# Tuning a minibinder against a virion structural protein

The surface this binder covers on its target, a virion structural protein, is built mostly from beta strands. It offers exposed backbone for hydrogen bonding and a spread of hydrophobic side chains, mixed with polar and charged ones. The 76-residue minibinder meets it with two helices, a short strand and neighboring loops.

Target sequence: MALKRTKLLGIQNVTGINTVGILTVGVTQTAGGVGIASTTFLRGVILHNTGLATCTSSLYIYDDGESEGSGAAITTRRIARVDLNSNETFFFETPYPITMTNGSQLFVEVTAPAAGGTGIGSVVNVQVLGDTDIV

Starting binder: SYYHGGYIMRKYKISNEDMEKIFAEWAWLQDNGMSEENQRRFRRFIRTLKSKDARELARNVLEKMRFQDEIMRRRQ

All structures here are computer models, and every binding outcome is a prediction drawn from them. Each trial makes one mutation in the template, meaning the best design so far.

## 1. What happens with I14W?

Binder I14 sits in the short strand, where its backbone hydrogen bonds to that of target N87. Tryptophan here is predicted to destabilize the complex severely, and the model no longer places the binder with confidence. The bulky ring probably cannot fit without disturbing the strand pairing, so I14 stays.

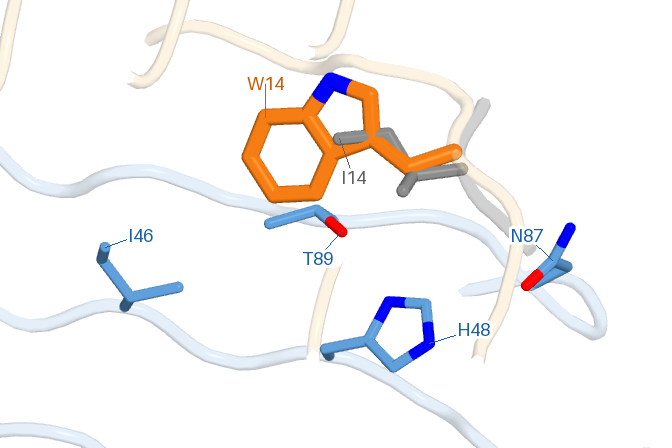
I14W beside target I46, H48, N87 and T89, with the old side chain in gray, the new one in orange and target residues in blue. Throughout, dashed lines are the polar contacts of just the one model drawn; the text goes by what most predictions agree on, which may be fewer bonds.

## 2. Does Y2W change anything?

Y2 lies in the binder's N-terminal loop and has no lasting contact with the target. The swap to tryptophan is predicted to be neutral. The larger ring finds no steady partner either, which likely explains the result, and the template keeps Y2.

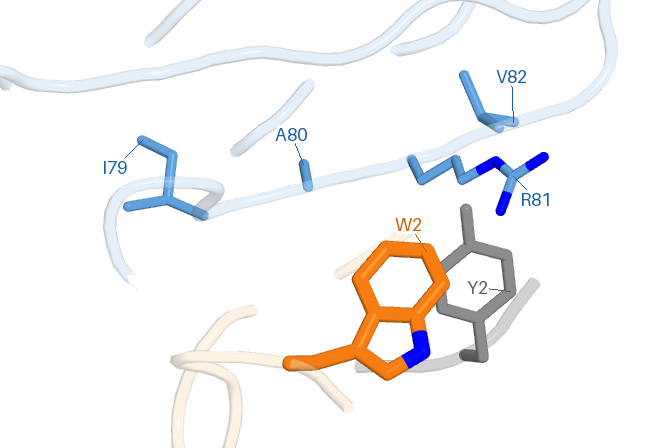
Y2W near target I79, A80, R81 and V82, with the old binder overlaid on the new pose.

## 3. How does L57Y fare?

L57, on binder helix 3, rests against target F91. With tyrosine in its place, predicted affinity falls sharply, and no reliable bound arrangement emerges. A longer, rigid side chain with a polar tip may be a poor match for this hydrophobic spot. Leucine is retained.

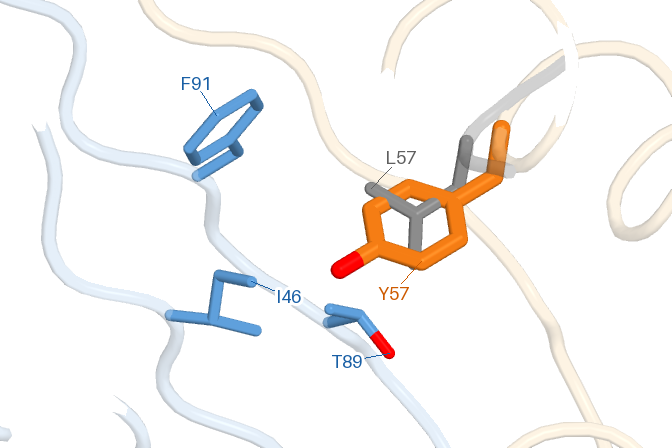
L57Y with target I46, T89 and F91.

## 4. What does a charge do in M19R?

On binder helix 1, M19 lies against target H48 and T89. Arginine is computed to be highly unfavorable, leaving the binder's position uncertain. Both side chains are long and flexible, but arginine would plausibly bury a charge with nothing to compensate it. The mutation is dropped.

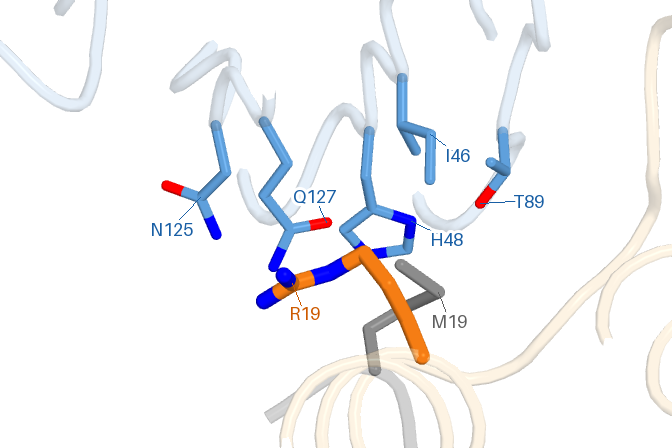
M19R among target I46, H48, T89, N125 and Q127.

## 5. Does removing a hydroxyl with Y3F matter?

Y3, in the binder's N-terminal loop, only grazes target I79. Predicted affinity holds about level with phenylalanine. The ring now settles against target P95, but this peripheral contact seems to add little, and the template is unchanged.

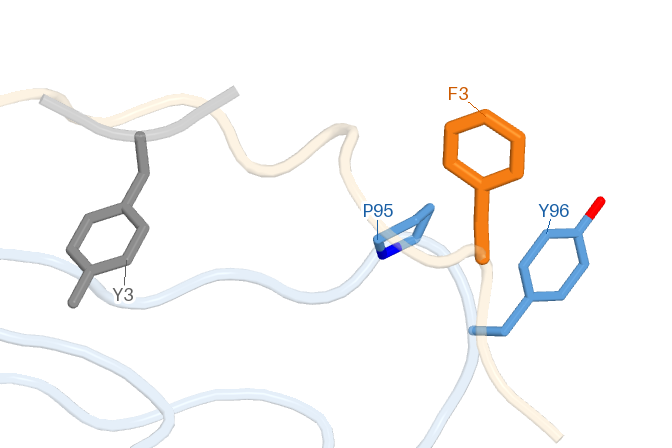
Y3F near target P95 and Y96, with the old binder overlaid on the new pose.

## 6. What about Y2Q?

This trial replaces binder Y2, which has no consistent target partner, with polar glutamine. The variant performs about like the template in silico and is not adopted. Glutamine also stays unengaged. Together with Y2W, this suggests that position 2 contributes little to the interface.

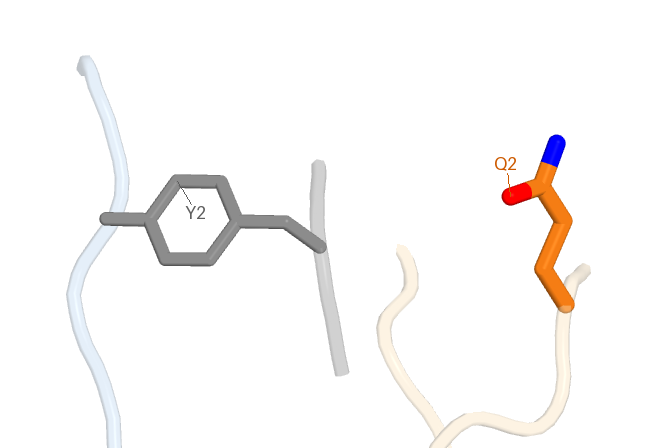
Y2Q with the old binder overlaid on the new pose and no target residue close enough to draw.

## 7. How does Y7R compare?

Further along the binder's loop, Y7 leans on target F92 and T94. Arginine here is predicted to stabilize the complex, and Y7R enters the template.

The new side chain gives up that packing and only brushes target E93, so direct contacts do not explain the gain. Attraction between positive arginine and negative glutamate is one possibility, since charges interact without close packing.

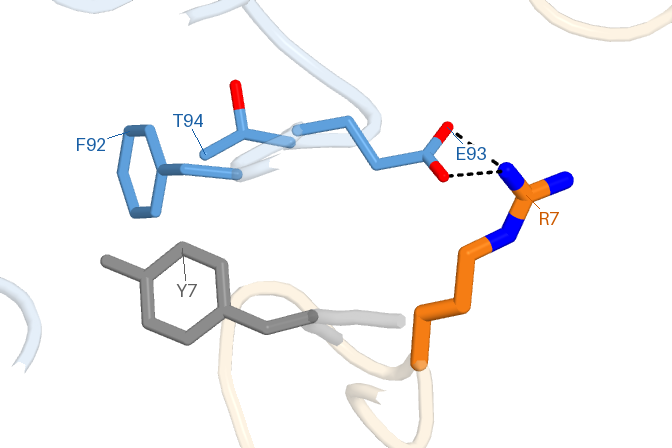
Y7R beside target F92, E93 and T94.

## 8. What follows from F67E?

F67, on binder helix 3, makes only glancing contact with target R43. Replacing it with glutamate makes predicted affinity rise sharply, and F67E is carried forward alongside Y7R.

E67 forms a salt bridge with target R43, so the likely benefit is trading an underused hydrophobic ring for a complementary charge. Elsewhere, binder F23 gains packing with target H48 and N125, and binder L57 with target I46, while binder K64 and Q68 shed some contacts.

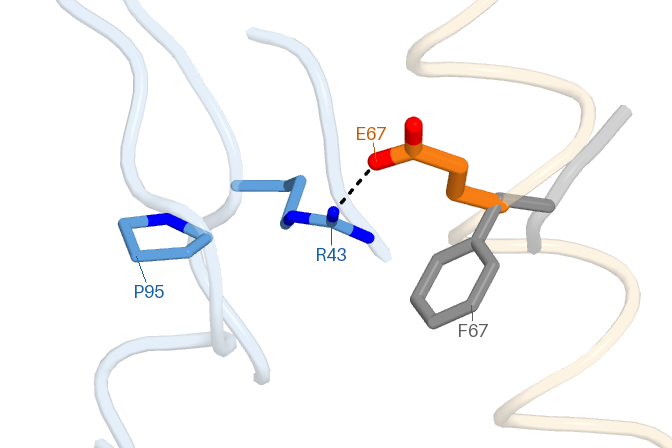
F67E with target R43 and P95.

## 9. Does K13H make a difference?

K13, in the binder's strand, hydrogen bonds to the backbone of target S86 and touches N87. Histidine is predicted to be neutral, so lysine stays. The N87 contact survives while the hydrogen bond disappears, suggesting that this bond is worth little.

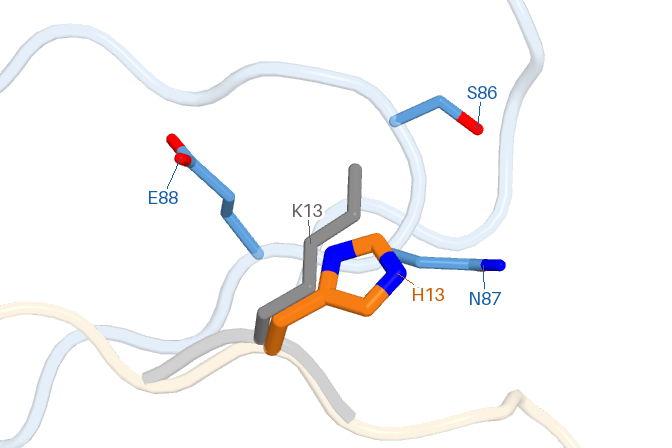
K13H alongside target S86, N87 and E88.

## 10. What is the effect of M9Y?

The binder's loop residue M9 nestles against target F90. The tyrosine variant underperforms badly in silico and is set aside.

Tyrosine still reaches F90, but contacts shift elsewhere. Binder R7, K64 and Q68 gain hydrogen bonds to the target backbone, while binder L57 leaves target I46 and binder Q30 loses its bond to target Q127. A rigid ring may seat the loop differently from flexible methionine, though these mixed changes do not clearly explain so large a drop.

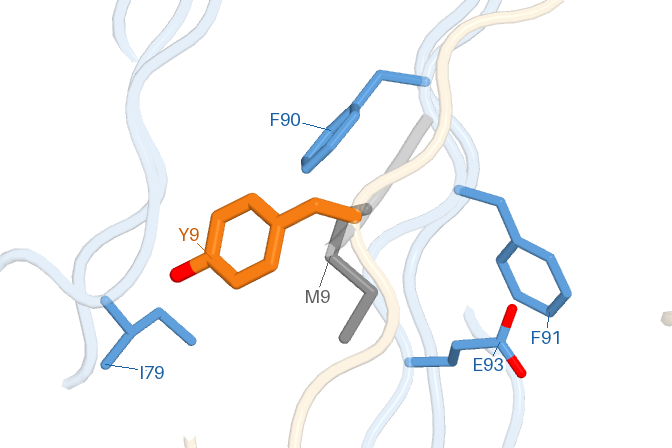
M9Y with target I79, F90, F91 and E93.

## 11. How does N16K play out?

N16, on binder helix 1, hydrogen bonds to target H48 and to both the side chain and backbone of target T50. Lysine is predicted to be strongly deleterious, and N16 remains.

The network vanishes, leaving this position with a backbone hydrogen bond to target N87. Asparagine's short amide can both donate and accept hydrogen bonds, a role that the long, donor-only lysine side chain probably cannot fill.

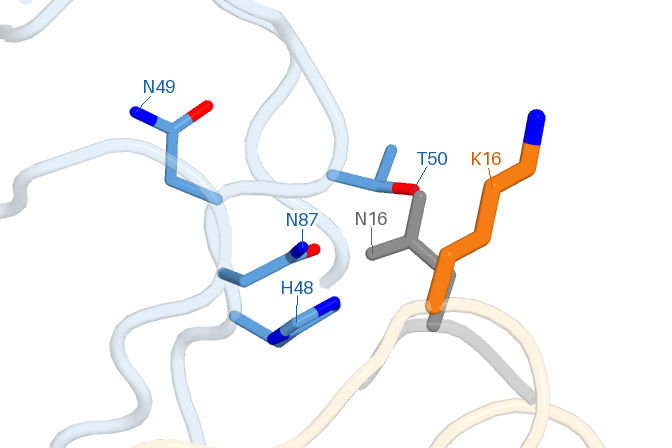
N16K near target H48, N49, T50 and N87.

## 12. What does one more carbon do in V61L?

Binder V61 sits on helix 3, in contact with target F91. Leucine is computed to be very unfavorable, so the template keeps valine.

Leucine itself touches more of the target, reaching I46 and L129 as well as F91. However, binder W26 loses target I46, and binder F23 loses target H48 and N125. The extra bulk appears to win its contacts at the expense of the aromatic residues on helix 1.

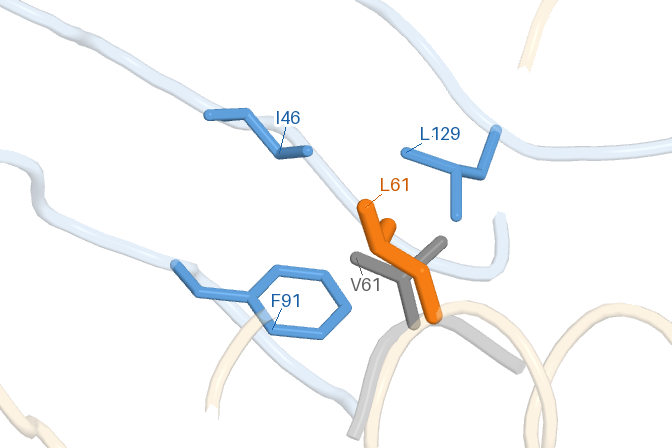
V61L among target I46, F91 and L129.

## 13. Where does Y12M lead?

Y12, in the binder's strand, pairs backbone to backbone with target T89 and also packs against it. Predicted affinity falls steeply with methionine, and the mutation is discarded.

Both T89 interactions persist, yet binder F23 parts from target H48 and N125, and binder V61 from target F91. The tyrosine ring may brace the surrounding binder structure in a way its own target contacts do not reveal.

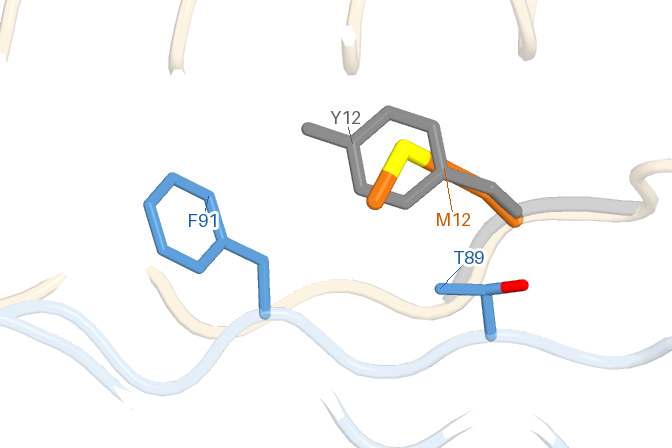
Y12M with target T89 and F91.

## 14. How does the complex respond to A27Q?

A27, on binder helix 1, lies just within reach of target K7 and Q127. Glutamine is predicted to destabilize the complex, so alanine stays.

The longer side chain rests on target K7, while binder Q68 shifts its packing from target L129 to D131. Crowding is possible, but the contacts offer no clear cause.

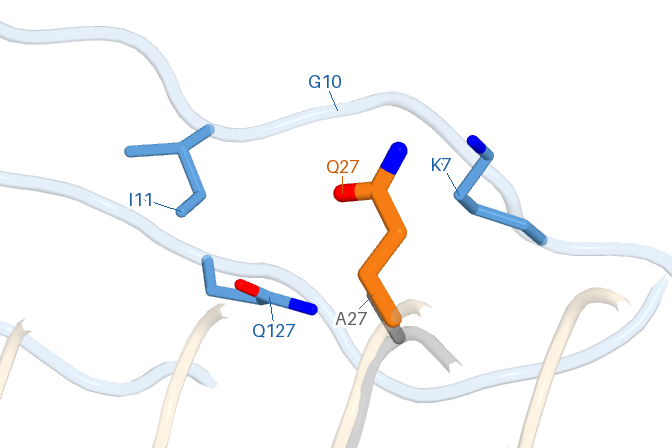
A27Q near target K7, G10, I11 and Q127.

## 15. What comes of K64A?

K64, on binder helix 3, touches target F91 and forms a salt bridge with target E93, while sitting close to the positive target R43. The alanine variant outperforms the template in silico and replaces it.

Alanine keeps the F91 contact. Binder M9 now reaches target F92, and binder Q68 trades target L129 for P97 and a hydrogen bond to the F41 backbone. Relief of repulsion from R43, along with this repacking, may outweigh the lost salt bridge.

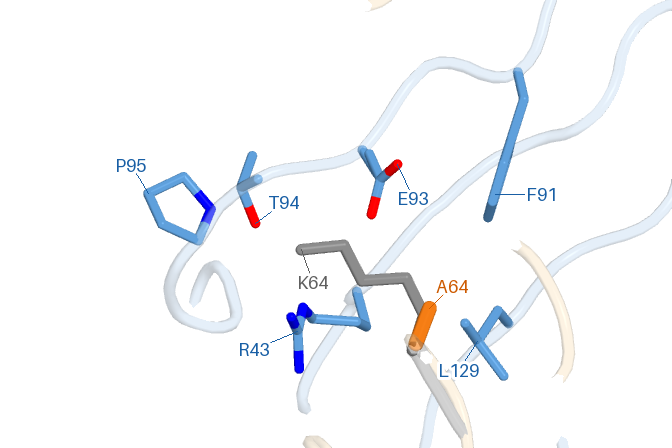
K64A with target R43, F91, E93, T94, P95 and L129.

## 16. What does a ring do in Q30Y?

In the current template, Q30 on helix 1 skims target K7 and the stretch from Q127 to G130. Tyrosine leaves predicted affinity essentially unchanged and is not kept.

It packs against target T6, K7 and L129 and hydrogen bonds to the G130 backbone. Meanwhile, binder F23 and L57 lose some of their packing, so the gains and losses plausibly cancel.

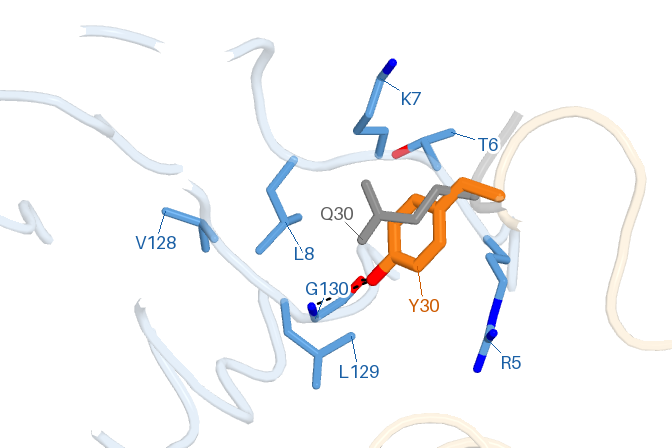
Q30Y beside target R5 through L8 and V128 through G130.

## What this target wants from a binder

The best design overall is Y7R+F67E+K64A, which far outperforms the starting binder in silico.

Final binder: SYYHGGRIMRKYKISNEDMEKIFAEWAWLQDNGMSEENQRRFRRFIRTLKSKDARELARNVLEAMREQDEIMRRRQ

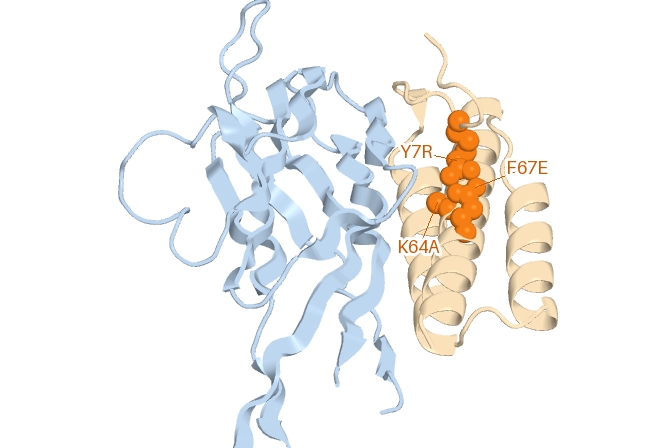
The whole final complex, with the target in pale blue, the binder in pale orange and side chains that differ from the start as orange spheres.

The predictions favor a closely fitted hydrophobic center. Binder M19, F23 and W26 cover the area around target I46, H48 and Q127, while binder L57, V61 and A64 gather around target F91. Methionine at 19, leucine at 57 and valine at 61 are all strongly preferred to the charged or larger replacements tried.

Beside that center, the models favor backbone pairing of binder Y12 and I14 with target T89 and N87. Side chains matter here too: the binder does best with an aromatic ring at 12, a branched aliphatic residue at 14 and flexible methionine at 9. A short amide at 16 suits target H48 and T50.

Around target R43 and E93, the predictions reward matching charges. Binder E67 pairs with R43, and a small, neutral residue at 64 avoids repelling it. In the final model, binder R7 forms a salt bridge with E93, although it also lies near R43.

The changes to avoid, by these predictions, are extra bulk at binder positions 14, 27, 57 and 61, a tyrosine at 9, and positive charge at 16, 19 or 64. Positions 2, 3, 13 and 30 tolerate the substitutions tried without benefiting. A side chain that gains contacts can cost its neighbors theirs, so each mutation is best judged across the whole interface.